Interviewer: The target is an Immunity protein 35 domain-containing protein from Streptomycetaceae.

Target sequence: MLTEEDARRLVLAEIDAVRDRVEYDLEIQQVEALPFGWIFYWGAVRDGRRGQRPPLGGNGPFLVDRENERLIGLPTCAPVARQIADYERRLRREAHARNLAAKQAAQQCGTAPPPSATEST

Starting minibinder: MSEEEKKIIEELSPKVIEVLKKRFPEAEEIEIIFAHLQKSEPDYDEYLFWAKLKYPEEPNQLIMWVIVRKKKSGEFEIEFLFP

Computed backbone of the complex, before any changes:
């Protein structure tokens, strides 16, 4: 299970992977807590060539799941809130599948054992 | 920024917006808010465009970085850094 500090390190590593494509220092600008983890908004610190402050607002933010440690870069093709809702639906489907699999495994291991041998009269 | 760089950015901006509208049809509004020459190579000049995409119900401003490589032939290529 990740802490927010762990999640921040994962996001910074992802941001670092793109820094060769742009002439900016990159930073996390805002973090929002979610029931299952966090969403990280990020962007450029400054225009190194221009000396200008970058605009406020995020590139596609990163979604981090606390429990499964999944990191997802959200694309800019849809509103962030809709993409979070879609991810929550995915989590519910995954949880249902795990519960079903656990129920099936318990059934295949057989029934509850009979009362102890001392009770069999 | 040089006057030549500014002129080229003004020429490229409508083309970038056109491509973005086709790629992101749900975006209510697309605006180029920042752009500059990023590097020059023997075959092309590379420009970085910052496009703001506005969606209904999205309170945050979403930024798309668009790389445009303008070839000496006059052709250009557009690359998105994120899906």
């Amino acid at each position: 299970m990740l802490t927010e500090e762990d999640a921040r390190r994962l996001v910074l590593a992802e941001i670092d992977a793109v820094r060769d494509r742009v002439e900016y220092d990159l930073e996390i600008q805002q973090v929002e807590a979610l029931p299952f983890g966090w969403i990280f908004y990020w962007g450029a610190v400054r225009d190194g060539r221009r000396g200008q402050r970058p605009p406020l607002g995020g590139n596609g933010p990163f979604l981090v799941d606390r429990e499964n440690e999944r990191l997802i870069g959200l694309p800019t093709c849809a509103p962030v809130a809709r993409q979070i809702a879609d991810y929550e639906r995915r989590l519910r489907r995954e949880a249902h599948a795990r519960n079903l699999a656990a129920k099936q495994a318990a059934q295949q291991c057989g029934t509850a054992p009979p009362p102890s041998a001392t009770e069999s009269t | 920024m040089s006057e030549e760089e500014k002129k080229i950015i003004e020429e490229l901006s409508p083309k970038v917006i056109e491509v973005l509208k086709k790629r992101f049809p749900e975006a209510e509004e697309i605006e180029i808010i920042f752009a500059h020459l990023q590097k020059s190579e023997p075959d092309y000049d590379e420009y970085l465009f910052w496009a703001k995409l506005k969606y209904p119900e999205e309170p945050n401003q979403l930024i798309m970085w668009v790389i445009v490589r303008k070839k000496k032939s006059g052709e250009f290529e557009i690359e998105f850094l994120f899906p």

Designer: Every structure and outcome here comes from a prediction model, and none is confirmed by experiment.

Interviewer: What does changing the binder's glutamate 5 to tyrosine do?

Designer: The mutant ranks about level, so the parent sequence stays. Neither side chain at this site in the first helix keeps a contact with the target.

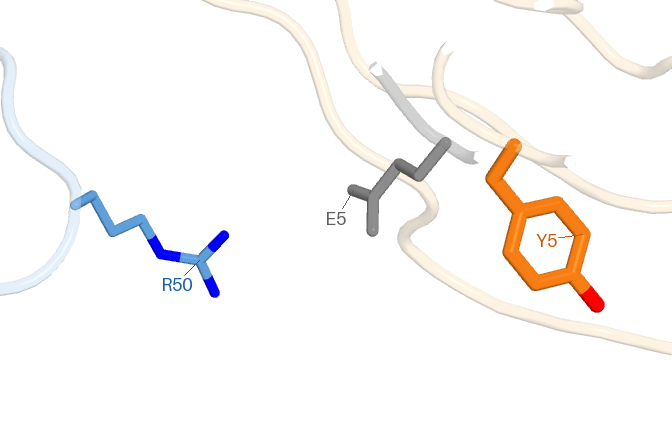
Glutamate 5 to tyrosine with target Arg50, showing the old side chain in gray, the new in orange and the target in blue. Throughout, dashed lines are the polar contacts of just the one model drawn; the description keeps to bonds found in a majority of the models.

Interviewer: And isoleucine 63 to threonine, in the third strand?

Designer: The ranking hardly moves, and isoleucine stays. It lies against target Gly58, and their backbones share a hydrogen bond. Threonine only grazes that loop, but binder Trp65 picks up contact with the glycine, which may compensate.

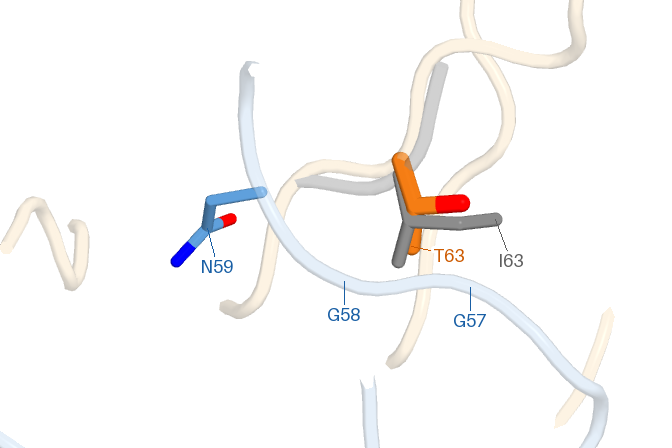
Isoleucine 63 to threonine, with target Gly57, Gly58 and Asn59.

Interviewer: What about histidine 36 to serine, glutamine 38 to glycine and tryptophan 65 to histidine together?

Designer: That is predicted to weaken binding and is dropped. In the parent sequence, first-strand His36 hydrogen-bonds to target Tyr24, and Gln38 to the backbone of target Arg21 and Glu23. Third-strand Trp65 rests on target Val22, Leu26, Trp42 and Asn59. Smaller side chains probably sacrifice much of this, though the mutant cannot be placed reliably.

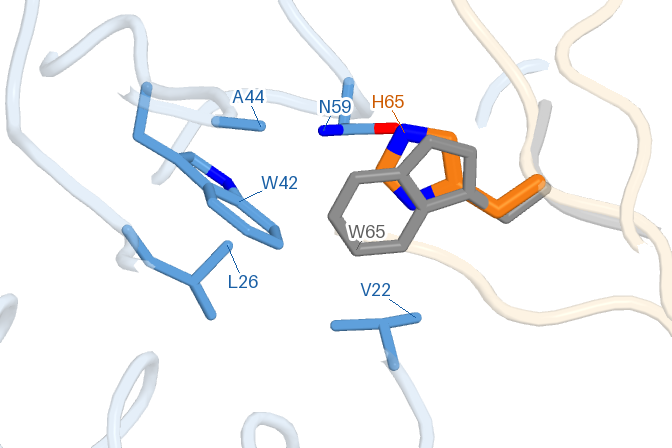
Tryptophan 65 to histidine, overlaid on the parent pose, with target Val22, Leu26 and Trp42.

Interviewer: How does leucine 37 to threonine fare?

Designer: It ranks far lower, with no dependable binding geometry, so leucine remains. This first-strand residue only brushes target Arg50, so its contacts don't explain the drop.

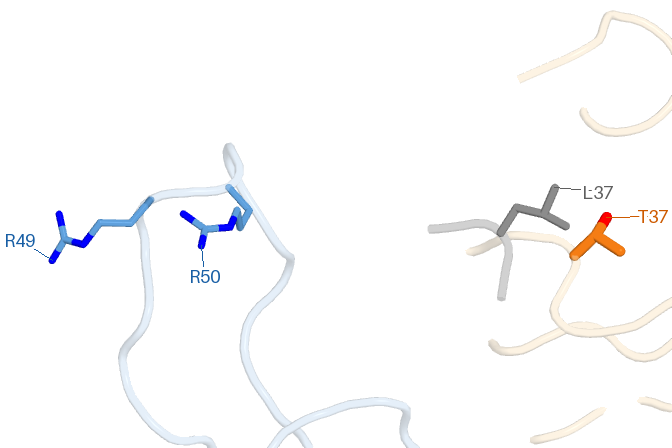
Leucine 37 to threonine, with target Arg49 and Arg50.

Interviewer: And phenylalanine 24 to glutamine, in a loop?

Designer: It is predicted to strengthen binding and enters the parent sequence. Phenylalanine lies against target Thr76 and Cys77. Glutamine keeps the cysteine contact, while binder Leu53 now meets the threonine. A flexible polar side chain may suit this partly polar patch better than a bulky ring.

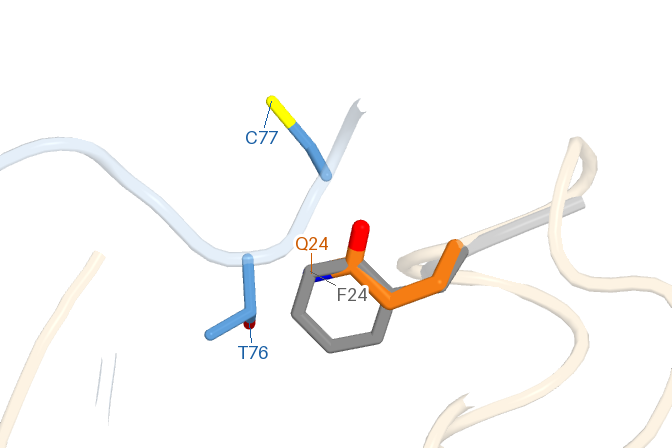
Phenylalanine 24 to glutamine, with target Thr76 and Cys77.

Interviewer: What of phenylalanine 34 to glutamate, histidine 36 to glutamate and leucine 62 to tyrosine?

Designer: The mutant is far inferior by the score and is discarded. First-strand Phe34 covers target Pro54 and Pro55, binder His36 engages target Tyr24, and third-strand Leu62 makes only glancing contact. Carboxylates seem poor partners for those rings, but the new pose is uncertain and no single substitution can be blamed.

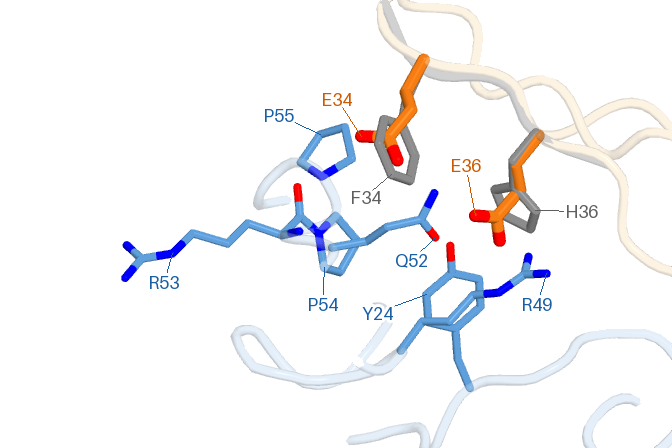
Phenylalanine 34 and histidine 36 each to glutamate, overlaid on the parent pose, with target Tyr24, Pro54 and Pro55.

Interviewer: What happens with tyrosine 55 to alanine plus glutamate 58 to arginine?

Designer: The pair ranks far worse, without a trustworthy pose, and is not kept. Both original loop residues hydrogen-bond to the target's backbone, Tyr55 at Thr76 and Glu58 at Val80. Alanine removes a ring lying along target Thr76 through Pro79, and arginine reverses a charge. Either could be responsible.

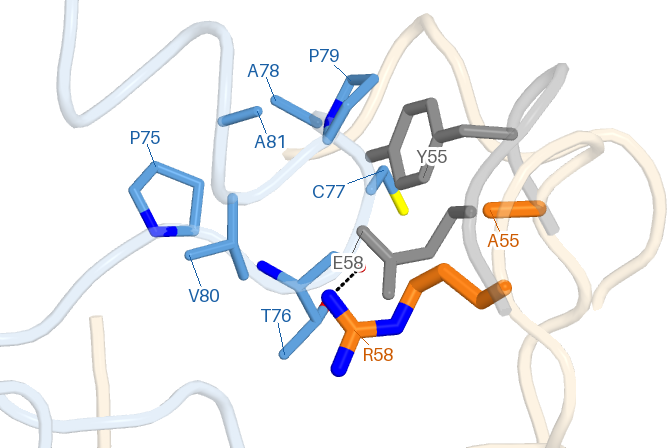
Tyrosine 55 to alanine and glutamate 58 to arginine, with target Pro75 through Ala81.

Interviewer: And methionine 64 to glutamine, in the third strand?

Designer: It ranks higher and is carried forward. Methionine scarcely reaches target Asn59 and Thr76, whereas glutamine hydrogen-bonds to that threonine. The similarly sized amide probably helps by supplying a polar partner. Binder Gln24 also gains a hydrogen bond to target Thr76, and binder Trp50 to target Tyr24.

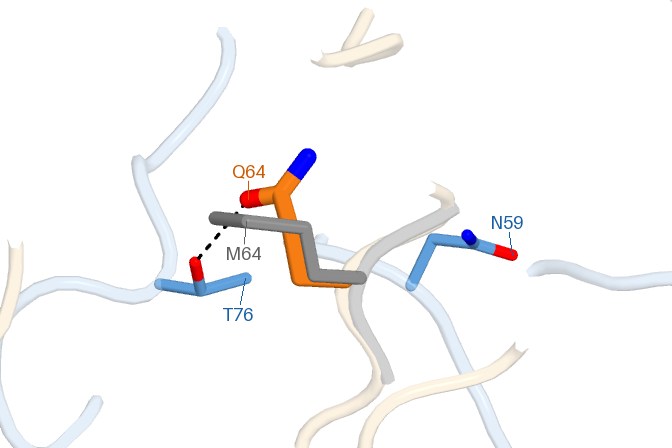
Methionine 64 to glutamine, with target Asn59 and Thr76.

Interviewer: How about histidine 36 to glutamate with glutamine 38 to valine?

Designer: This ranks lower, so the parent sequence stands. Glutamate keeps the hydrogen bond to target Tyr24 but loses histidine's packing. Valine has no amide to bond with the backbone of target Arg21 and Glu23, and makes no lasting contact. Both losses may contribute.

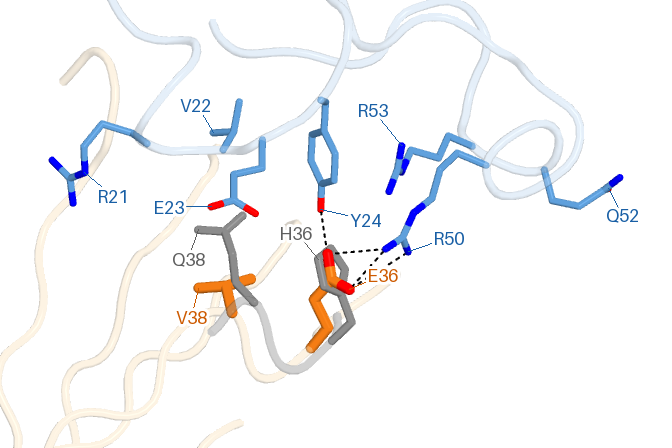
Histidine 36 to glutamate and glutamine 38 to valine, with target Arg21 through Tyr24.

Interviewer: What comes of glutamate 41 to lysine, glutamate 58 to aspartate and proline 83 to asparagine?

Designer: The combination is superior by the score, and all three are kept. The shorter Asp58 retains the backbone hydrogen bond to target Val80 and lies against target Pro79. Binder position 41 stays off the interface, while the terminal Asn83 gives up proline's contacts with target Trp42 and Phe62. Elsewhere, binder Leu62 settles onto target Thr76 and Val80, and binder Gln64 bonds to target Asn59, though other hydrogen bonds disappear. The credit cannot be divided.

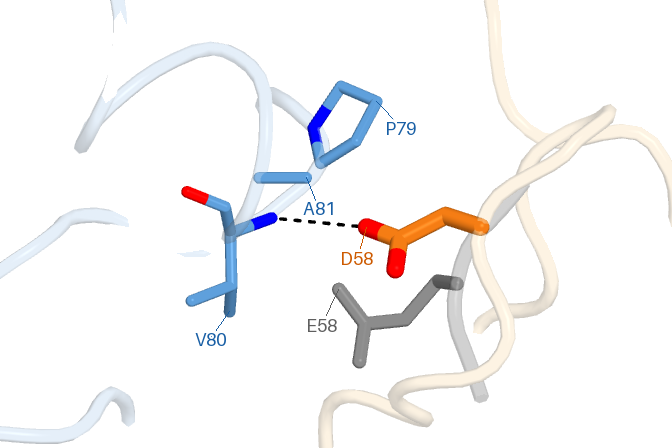
Glutamate 58 to aspartate, with target Pro79, Val80 and Ala81.

Interviewer: And asparagine 60 to isoleucine?

Designer: It is roughly equal by the score and is not adopted. The loop asparagine only skims target Tyr41, while hydrophobic isoleucine packs against it. Neighboring residues add contacts, but binder Tyr55 loses its packing with target Cys77. New contacts need not raise the ranking.

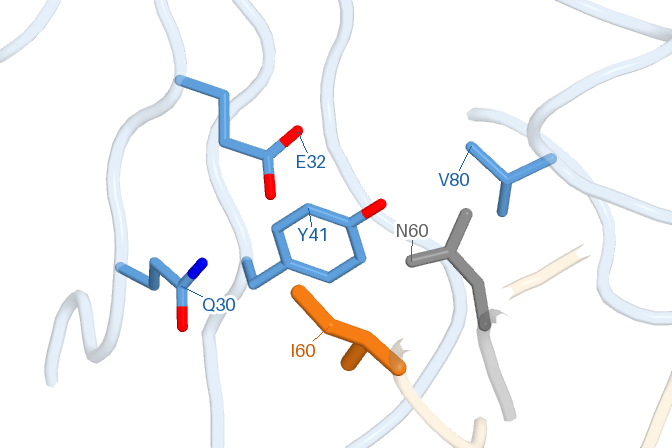
Asparagine 60 to isoleucine, with target Tyr41 and Val80.

Interviewer: What does histidine 36 to glutamate do alone?

Designer: It is predicted to weaken binding greatly, so histidine stays. Glutamate preserves the hydrogen bond to target Tyr24 and even forms a salt bridge with target Arg50, but loses the packing against both. Charge pairing apparently cannot replace the ring's fit.

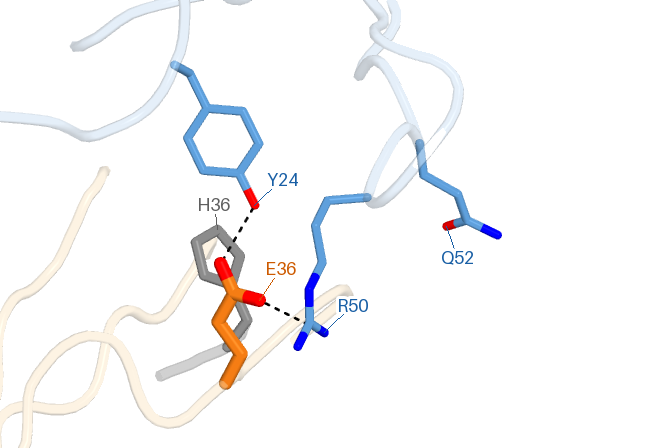
Histidine 36 to glutamate, with target Tyr24, Arg50 and Gln52.

Interviewer: And histidine 36 to glutamine?

Designer: That also ranks far lower and is rejected. Neutral glutamine both bonds to and rests against target Tyr24, but no longer packs against target Arg50, and binder Phe34 leaves target Pro54. This suggests that histidine's shape matters beyond hydrogen bonding or avoiding a negative charge.

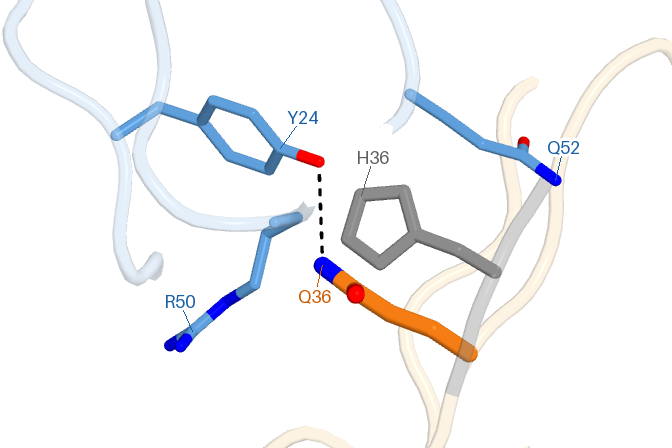
Histidine 36 to glutamine, with target Tyr24, Arg50 and Gln52.

Interviewer: What about phenylalanine 34 to glutamine, histidine 36 to methionine and glutamine 38 to methionine?

Designer: The mutant ranks far worse and is set aside. Its placement is unresolved, but it removes the ring spanning target Gln52 through Pro55. Methionines are also unlikely to reproduce the hydrogen bonds to target Tyr24 and the nearby backbone.

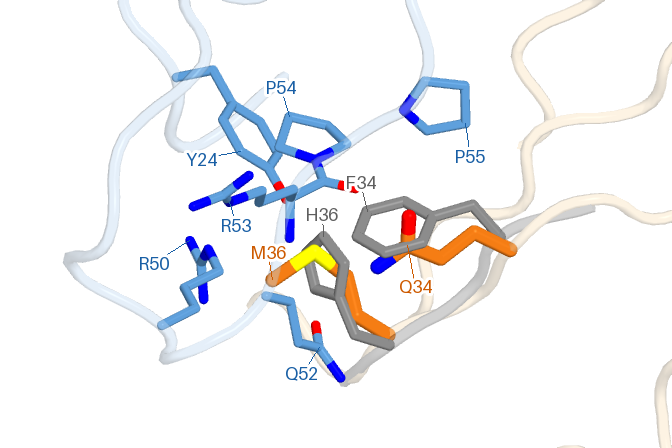
Phenylalanine 34 to glutamine and histidine 36 to methionine, overlaid on the parent pose, with target Tyr24 and Gln52 through Pro55.

Interviewer: And glutamine 38 to histidine with leucine 81 to glutamine?

Designer: The pair is predicted to weaken binding sharply, and neither is retained. No reliable pose emerges. Rigid histidine may miss the target backbone that glutamine reaches, and the binder's terminal loop may lose leucine's nonpolar contact with target Arg21.

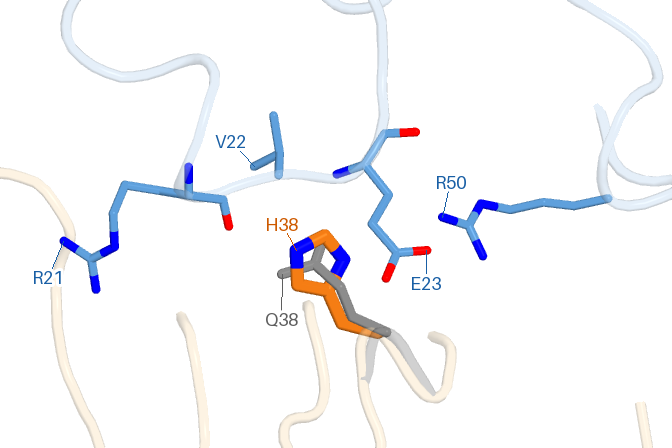
Glutamine 38 to histidine, overlaid on the parent pose, with target Arg21, Val22 and Glu23.

Interviewer: How do glutamine 61 to histidine and phenylalanine 82 to methionine fare?

Designer: They rank better, and both loop substitutions join the parent sequence. Neither residue at binder position 61 holds a target contact. Phe82 touches target Val18, Asn59 and Phe62, and methionine trades the asparagine for target Trp42, perhaps flexing to fit this hydrophobic patch. Binder Glu57 also gains a salt bridge to target Arg82. The gain belongs to the pair.

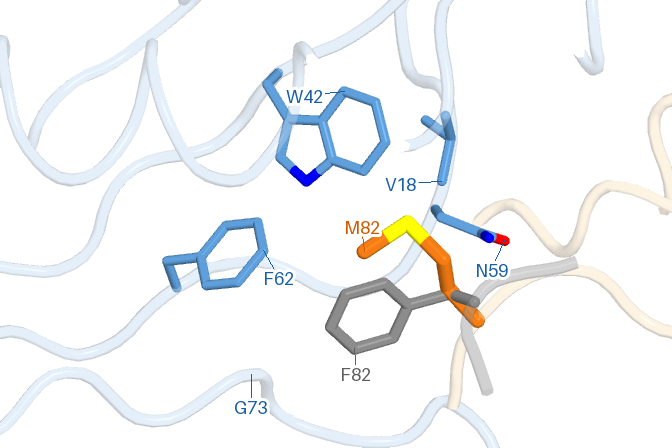
Phenylalanine 82 to methionine, with target Val18, Trp42 and Phe62.

Interviewer: And phenylalanine 34 to leucine?

Designer: Predicted binding is essentially unchanged, so phenylalanine stays. Leucine loses the packing against target Pro54 and Pro55, but binder His61 and Ile63 gain hydrogen bonds to the target backbone, possibly offsetting that.

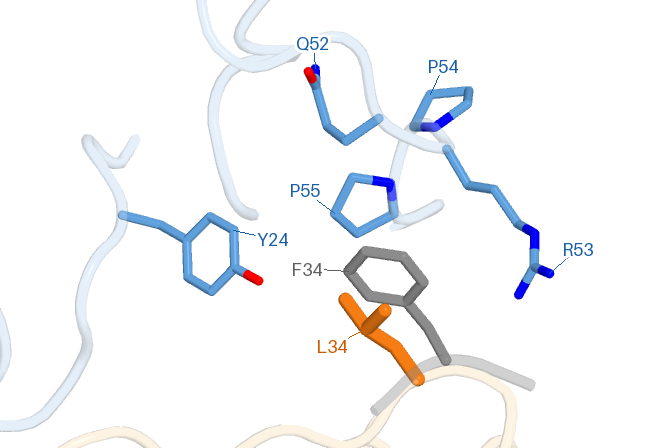
Phenylalanine 34 to leucine, with target Tyr24, Pro54 and Pro55.

Interviewer: Which design ranks best overall?

Designer: The one carrying Gln24, Lys41, Asp58, His61, Gln64, Met82 and Asn83. It ranks far higher than the start, and its interface is predicted with confidence.

Final sequence: MSEEEKKIIEELSPKVIEVLKKRQPEAEEIEIIFAHLQKSKPDYDEYLFWAKLKYPEDPNHLIQWVIVRKKKSGEFEIEFLMN

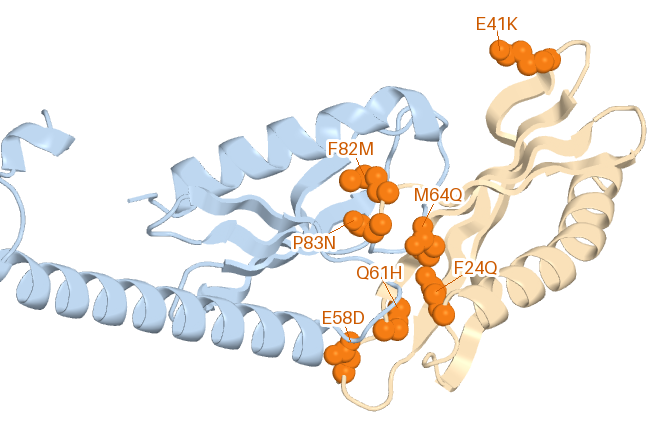
The final complex, with the target pale blue, the binder pale orange and side chains that differ from the start as orange spheres.

Interviewer: So what does this target want from a binder?

Designer: The predictions favor histidine at binder position 36, against target Tyr24, and glutamines at 24 and 64, offering hydrogen bonds to target Thr76. Single substitutions support those choices, and also favor leucine over threonine at binder position 37, for unclear reasons.

Combined substitutions and modelled contacts support the rest less directly. They favor binder Gln38 reaching the backbone of target Arg21, and binder Tyr55 and an acidic residue 58 along target Thr76 through Ala81. The hydrophobic surface around target Trp42 appears to suit binder Trp65 and Met82, with binder Leu81 against target Arg21. Binder position 34 accepts phenylalanine or leucine.

The predictions argue against replacing binder His36 even when its hydrogen bond survives, changing several first-strand contacts together, or shrinking the large aromatics at 55 and 65.